The target was the chaperone NapD from Chromatiales.

Target sequence: MDASTRAAVLKGPGAGQLHVASVIVHCRPEKLQSLKAWLIEQEGVEIPVSSPEGKLVVVSESDSERAIADLMQMIGDRPGVLNTAMVYHEIIDNEDDSP

Starting binder sequence: SREEDIRIIREFLRMVRSAYEELVRAKDNGEPDEVIERMGERFARELNNFVENSGLPEEDKSNLKMPIEPNVAIILYLFKLKVGYTERLLKRLQ

Co-folded model of the target and the binder:
Amino acid sequence: MDASTRAAVLKGPGAGQLHVASVIVHCRPEKLQSLKAWLIEQEGVEIPVSSPEGKLVVVSESDSERAIADLMQMIGDRPGVLNTAMVYHEIIDNEDDSP
Amino acid sequence: SREEDIRIIREFLRMVRSAYEELVRAKDNGEPDEVIERMGERFARELNNFVENSGLPEEDKSNLKMPIEPNVAIILYLFKLKVGYTERLLKRLQ
């Protein structure tokens, strides 16, 4: 295995490519705390904003758009979740790292 | 052209920064939530009109559009987020 191939394996596919999404979630107020407790256990997830009426912002950092879509599906399937909407999606690439 | 895109994005950045600062000030001054929500809606519409009327590529227009959100804490978050996004976009183009 040459050095170029080893570096690619260690960095993985999409090295330096970060998907950051913000999703607005509305859930029944009585389910808010259980939803938040579950969310903070999910890899790459933060909740910068929540309100007592059951509205929150969920931020996901992942290596793929598919992972964001899967998270939104899982959130939507949680008890008491009324809707989800992605309101922000940024792909942050590495700057040019020519050989 | 890239030069025109940079100029447009620089102006958008100025506008969204100013909007965010006004929203933060209104919140810090204890303005009623309804007032701040109406401010946020007005600013989002103004920014969206500026973007729509610009000559930016459609992908950039889509990424700069502001959602209209009726919750104060989410409004403040979204404007802060858009400021940061626009700063990074401008850096990548310069």

All structures were computed rather than measured, so every effect on binding is a prediction.

## Mutant 1

A73G/Y77F/F79H altered helix 4 of the binder. Ala73 had grazed target Val49, Phe79 had no persistent contact, and Tyr77 had hydrogen-bonded to target Ser22 while resting against Pro48, Val49 and Val57. The mutant was predicted to bind better than the start and became the incumbent. Phe77 traded target Ser22 for Val59, suggesting that this largely nonpolar patch did not need the hydroxyl. Binder Asn63 also gained a hydrogen bond to the backbone of target His89, while Leu78 lost its packing against target Val87. No single substitution could be credited.

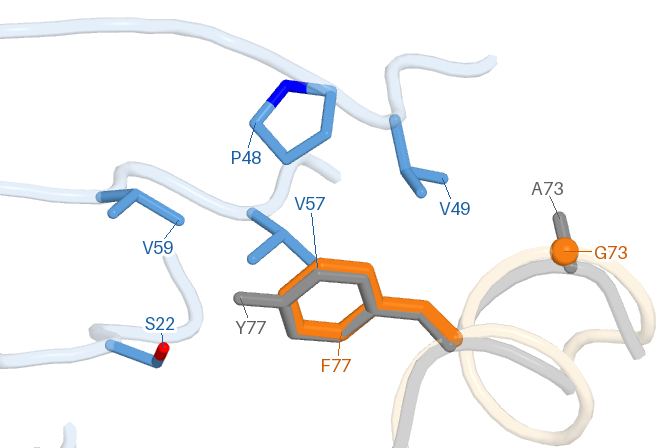
Y77F and A73G near target Ser22, Pro48, Val49, Val57 and Val59, with old side chains in gray, new ones in orange and target residues in blue. Throughout, dashed lines are the polar contacts of just the one model drawn; only those that persist from model to model count as bonds in the text.

## Mutant 2

I9V/S62A/K65R/T86A replaced residues with no stable hold on the target. It brought a predicted gain and was carried forward. The new side chains were equally detached, but binder Lys82 acquired a hydrogen bond to the backbone of target Val87, and Phe77 left target Val59. Any benefit was probably indirect.

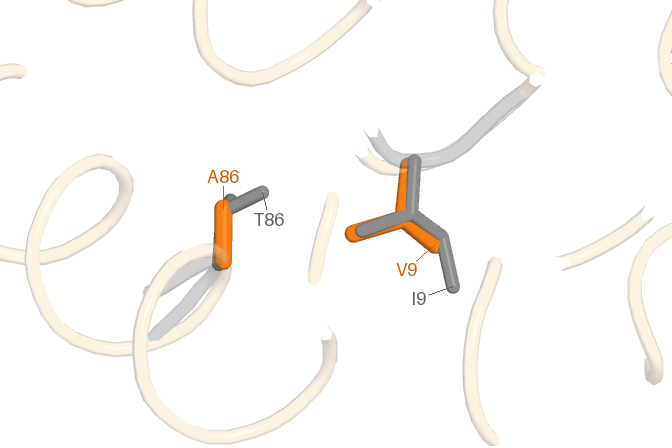
I9V and T86A, with the old binder overlaid on the new pose and no target residue within range.

## Mutant 3

E69D/I74L/L93G shortened loop residue Glu69, which lay against target Ile24 and formed a salt bridge with Lys55. Ile74, in helix 4, had met both of these and target Val57, whereas Leu93 was free. The set was predicted to be severely damaging. No reliable pose emerged, perhaps because aspartate lacked reach or leucine branched in the wrong place.

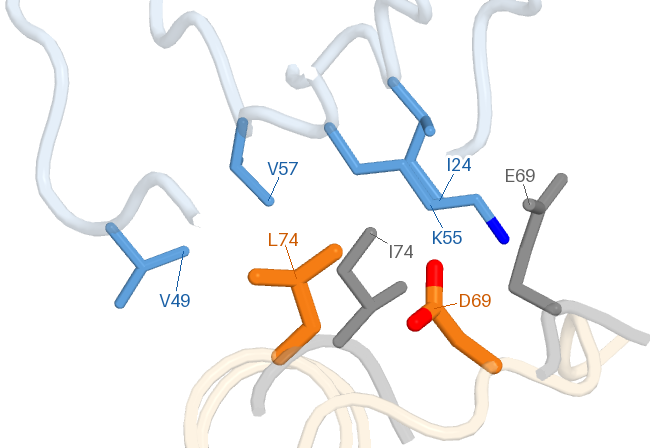
I74L and E69D beside target Ile24, Val49, Lys55 and Val57.

## Mutant 4

In E59D/N63G/L81I, Asn63 of helix 3 and Leu81 of helix 4 had both leaned on target Tyr88, and Asn63 had bonded to the target backbone at His89. Glu59 had no lasting contact. The mutant scored far below the incumbent. Ile81 still reached target Tyr88, and binder Phe77 and Leu78 added packing, but Gly63 held nothing. Losing the asparagine was a plausible cause.

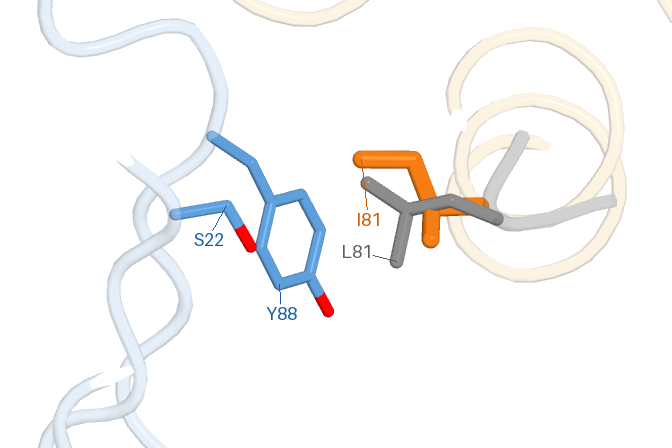
L81I beside target Ser22 and Tyr88.

## Mutant 5

E69R/N71K/I74M/F77Y changed the nonpolar contacts at 74 and 77, the partner of target Lys55 at 69, and loop residue Asn71, which hydrogen-bonded to target Ser51 and Glu53. A large predicted loss followed. The binder adopted another pose, with Arg69 detached, Lys71 paired with target Glu43, Met74 near target Gly44 and Glu46, and Tyr77 bonded to target Ser22. Added positive charge near target Lys55 may have disfavored the original arrangement.

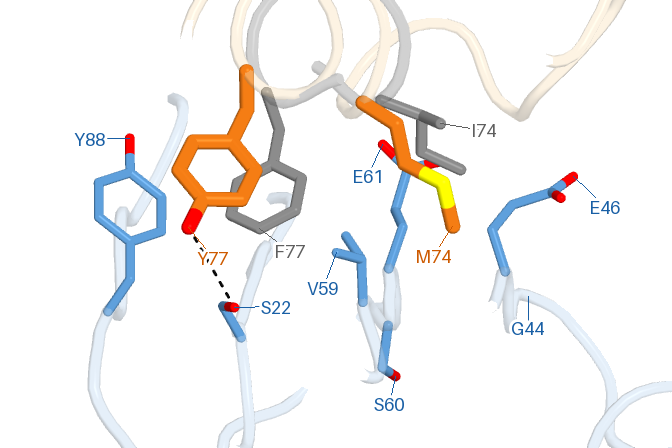
I74M and F77Y near target Ser22, Gly44, Glu46, Val59 and Tyr88, with the old binder overlaid on the new pose.

## Mutant 6

I74Y/L81Y/R88Y/R92K ran along helix 4. Besides replacing the packing residues Ile74 and Leu81, it removed Arg88, which hydrogen-bonded to target Tyr88 and, like Arg92, formed a salt bridge with target Glu90. The mutant was predicted to bind much worse. Its placement was uncertain, possibly because the rings crowded the interface and Tyr88 of the binder could not supply a charge.

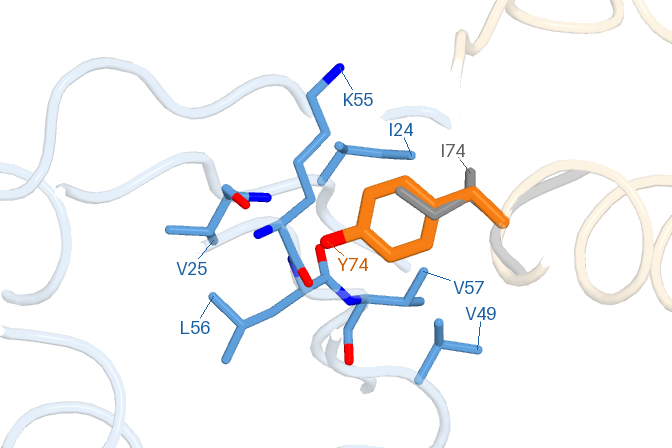
I74Y, overlaid on the earlier pose, near target Ile24, Val49, Lys55 and Val57.

## Mutant 7

R45N/F50L/K82M changed two helix 2 residues that made no steady contact, along with Lys82, the partner of the target Val87 backbone. It was predicted to be advantageous and became the incumbent. Met82 lost that hydrogen bond and Arg92 lost its salt bridge, while Phe77 regained target Val59. Both polar contacts therefore appeared dispensable, although the source of the gain was unresolved.

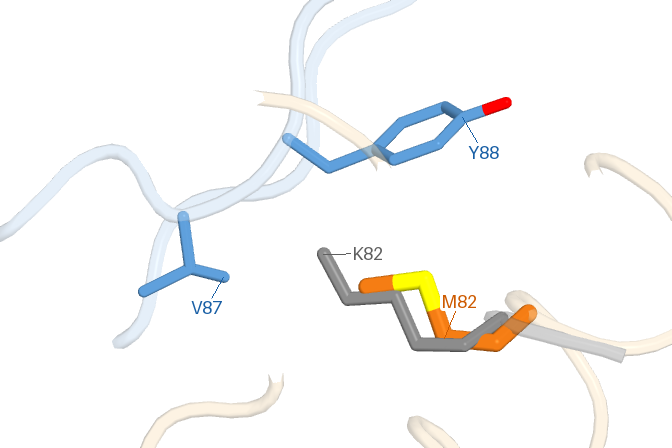
K82M beside target Val87 and Tyr88.

## Mutant 8

F12Y/S18A/D60W/K91A involved only residues without sustained target contact. It scored above the incumbent and replaced it. No contacts were gained or lost, so the interface offered no explanation.

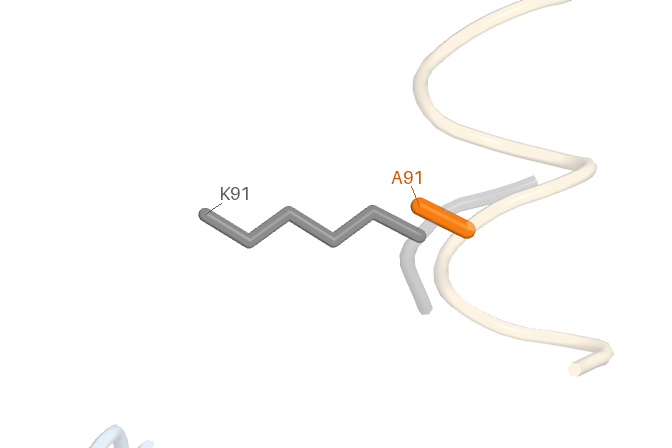
K91A, with no target residue close enough to draw.

## Mutant 9

A62F/E69I/F77M/L78P removed Phe77 from its nonpolar patch and Glu69 from target Ile24. Ala62 and Leu78 had only brushed the target, both at Val87. The predicted loss was large. Phe62 reached target Val87 and Tyr88, but the pose shifted: Met77 kept only target Val57 from the old patch, Asn71 lost its hydrogen bonds, and Ile74 left target Ile24. Proline may have distorted helix 4, and methionine may have filled the patch poorly.

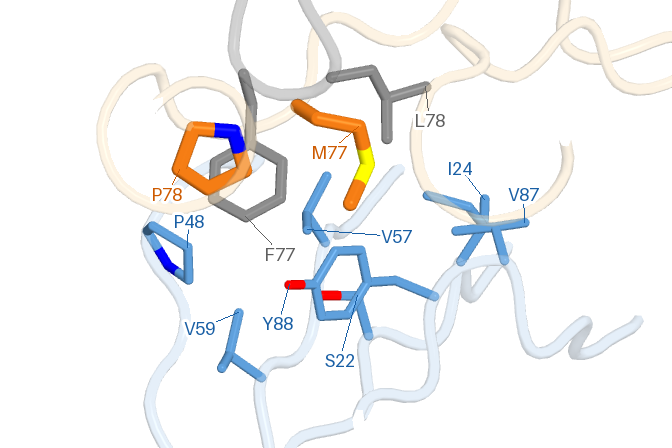
F77M and L78P near target Ile24, Pro48, Val57, Val59 and Val87.

## Mutant 10

G73A/F77L/L81V/R92K restored alanine beside target Val49, shrank the residues covering the nonpolar patch and target Tyr88, and replaced the now unpaired Arg92. It scored far below the incumbent. No dependable complex was obtained. Since the starting design had accommodated Ala73, reduced packing at 77 and 81 seemed the likelier cause.

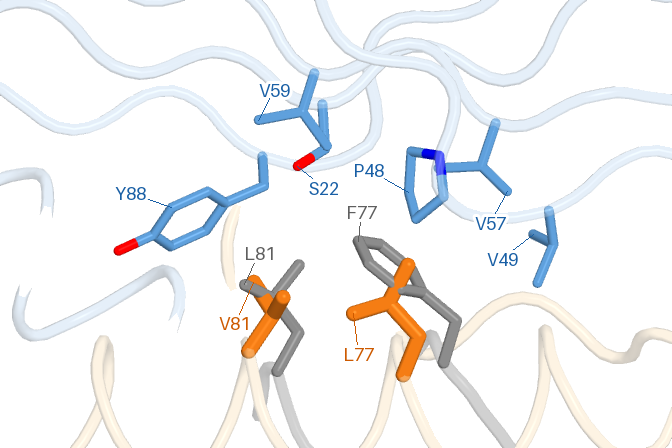
F77L and L81V near target Pro48, Val49, Val57, Val59 and Tyr88.

## Mutant 11

F77L/M82F/R88K/R92F altered Phe77 on the patch, Arg88 at target Tyr88 and Glu90, Met82 at the fringe of target Val87, and the free Arg92. Much weaker binding was predicted. The pose could not be established. Leucine again lacked the breadth of a ring, and lysine may have kept arginine's charge without its hydrogen-bonding geometry.

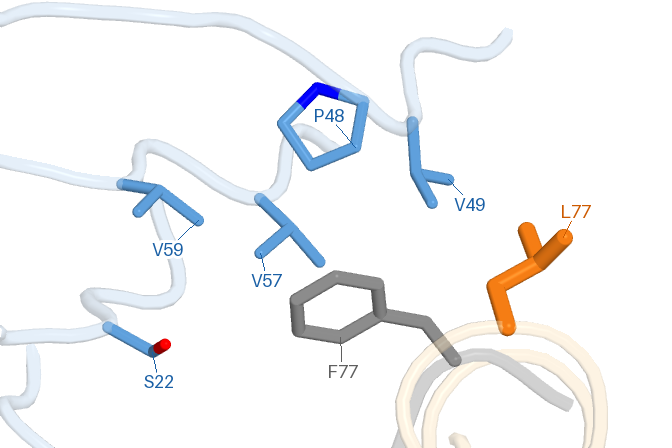
F77L, overlaid on the earlier pose, near target Pro48, Val49, Val57 and Val59.

## Mutant 12

E69M/N71Q/L81M/R92I changed the loop residues facing target Ile24, Ser51 and Glu53, together with Leu81 at target Tyr88 and the unengaged Arg92. The combination was predicted to be highly damaging. It gave no trustworthy pose. Glutamine retained the amide, but its extra length may have misplaced the hydrogen bonds.

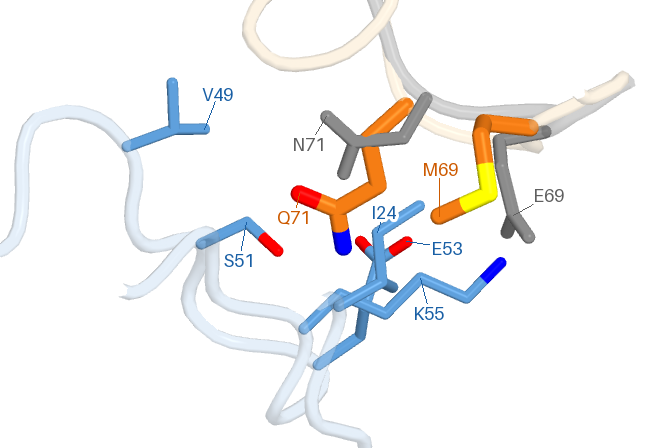
N71Q and E69M, overlaid on the earlier pose, near target Ile24, Ser51, Glu53 and Lys55.

## Mutant 13

N63D/L81F/Y85R replaced residues surrounding target Tyr88, of which Tyr85 also lay against target Glu90. The mutant fell far below the incumbent in predicted binding. Its docking was unresolved. Aspartate lacks the hydrogen-bond donor that Asn63 may have offered the target backbone, and the other substitutions could have disturbed the packing.

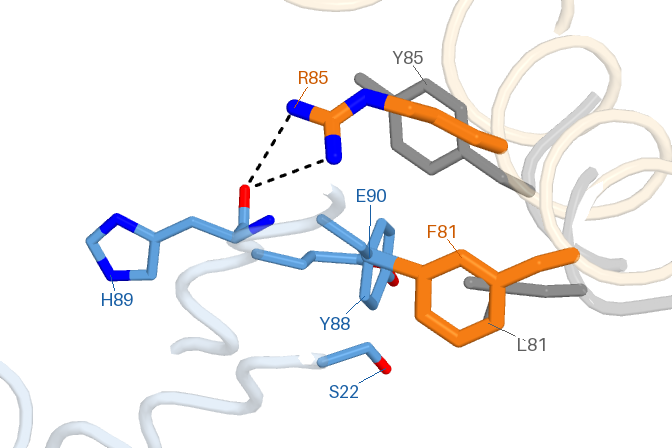
Y85R and L81F near target Ser22, Tyr88, His89 and Glu90.

## Mutant 14

N63Y/P67A/L81V/R88K again changed neighbors of target Tyr88, as well as loop residue Pro67, which rested on target Val87. The result was a steep predicted loss. With no credible pose, the cause remained uncertain, though alanine could have loosened the loop and tyrosine was probably too long to reproduce the Asn63 bond.

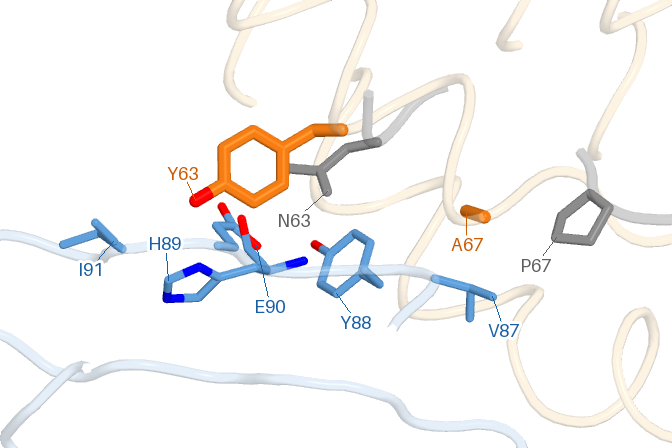
N63Y and P67A, overlaid on the earlier pose, near target Val87, Tyr88, His89 and Glu90.

## Mutant 15

E69A/G73L/L81Y/R88Y trimmed Glu69 at target Ile24, enlarged Gly73 beside target Val49, and put tyrosines in place of Leu81 and Arg88 at target Tyr88. Binding was predicted to be far worse. As in mutant 6, which shared both tyrosines, no clear pose was found, consistent with crowding or loss of the salt bridge.

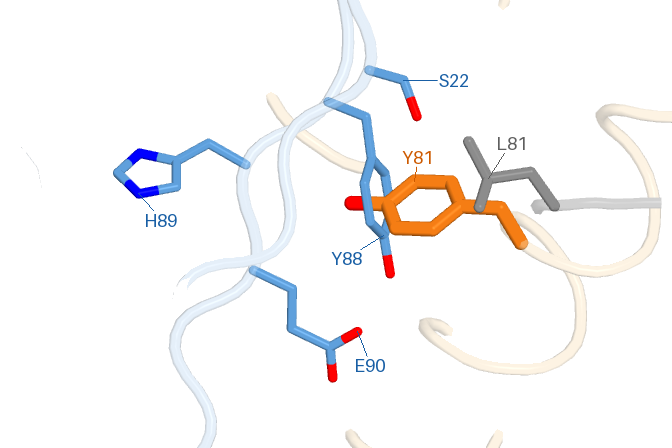
L81Y, overlaid on the earlier pose, near target Ser22, Tyr88, His89 and Glu90.

## Mutant 16

P70E/G73I/L81T/R92Y replaced Pro70 and Gly73, which skimmed target Lys55 and Val49, respectively, plus Leu81 at target Tyr88 and the free Arg92. It scored well below the incumbent, a large predicted loss. The binder could not be placed with confidence. Isoleucine may have needed more room than position 73 allowed, while threonine offered less nonpolar surface at 81.

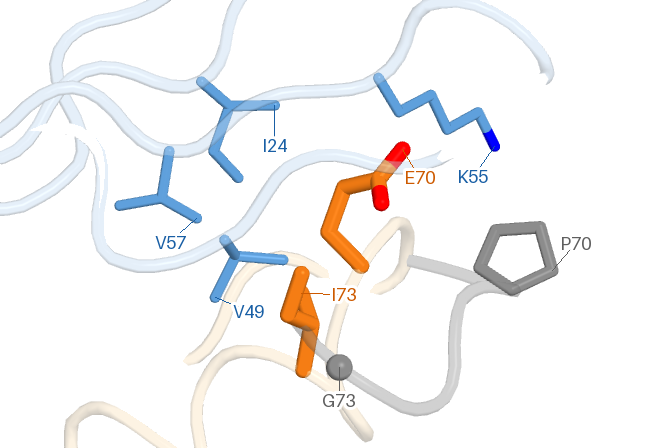
P70E and G73I, overlaid on the earlier pose, near target Ile24, Val49, Lys55 and Val57.

## Mutant 17

A62P/E69R/I74N changed Ala62 at the edge of target Val87, Glu69 on target Ile24, and Ile74 on target Ile24 and Val57. It was predicted to be strongly damaging. No convincing pose remained. A polar amide was probably ill suited to these aliphatic partners, and proline could have disrupted helix 3.

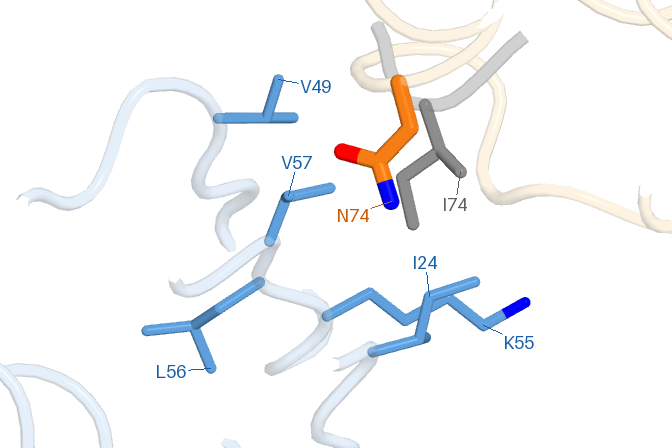
I74N, overlaid on the earlier pose, near target Ile24, Val49, Lys55 and Val57.

## The resulting design

The best design was mutant 8, which also carried the substitutions of mutants 1, 2 and 7. It was predicted to bind far better than the start, with a confidently modeled interface.

Final binder sequence: SREEDIRIVREYLRMVRAAYEELVRAKDNGEPDEVIERMGERFANELNNLVENSGLPEEWKANLRMPIEPNVGIILFLHKLMVGYAERLLARLQ

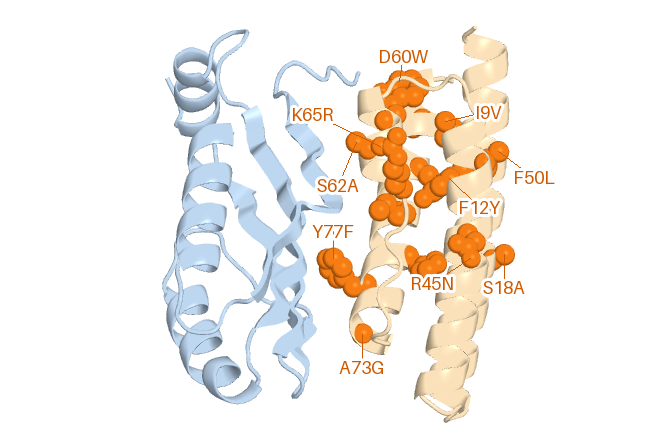
The final complex, with the target in pale blue, the binder in pale orange and side chains differing from the start as orange spheres.

Because substitutions always came in groups, each positional preference remained an inference. The predictions favored nonpolar cover of the target's strands: an aromatic ring at binder position 77 over target Pro48, Val49, Val57 and Val59, isoleucine at 74 against target Ile24 and Val57, and a small residue at 73. Around target Val87 to Glu90, they favored Pro67, Leu81 and Tyr85 for packing, Asn63 for the backbone hydrogen bond, and Arg88 for a hydrogen bond and salt bridge. In the binder loop, they favored Glu69 against target Ile24 and the short amide of Asn71 at target Ser51 and Glu53.

The predictions disfavored combinations that introduced bulk at 73, positive charge at 69 and 71, proline within helices, or a nonaromatic residue at 77. Every mutant that replaced Asn63, Glu69, Ile74, Leu81 or Arg88 suffered a large predicted loss, even when the replacement was chemically similar. The favored course was to preserve these side chains and vary the positions around and behind them.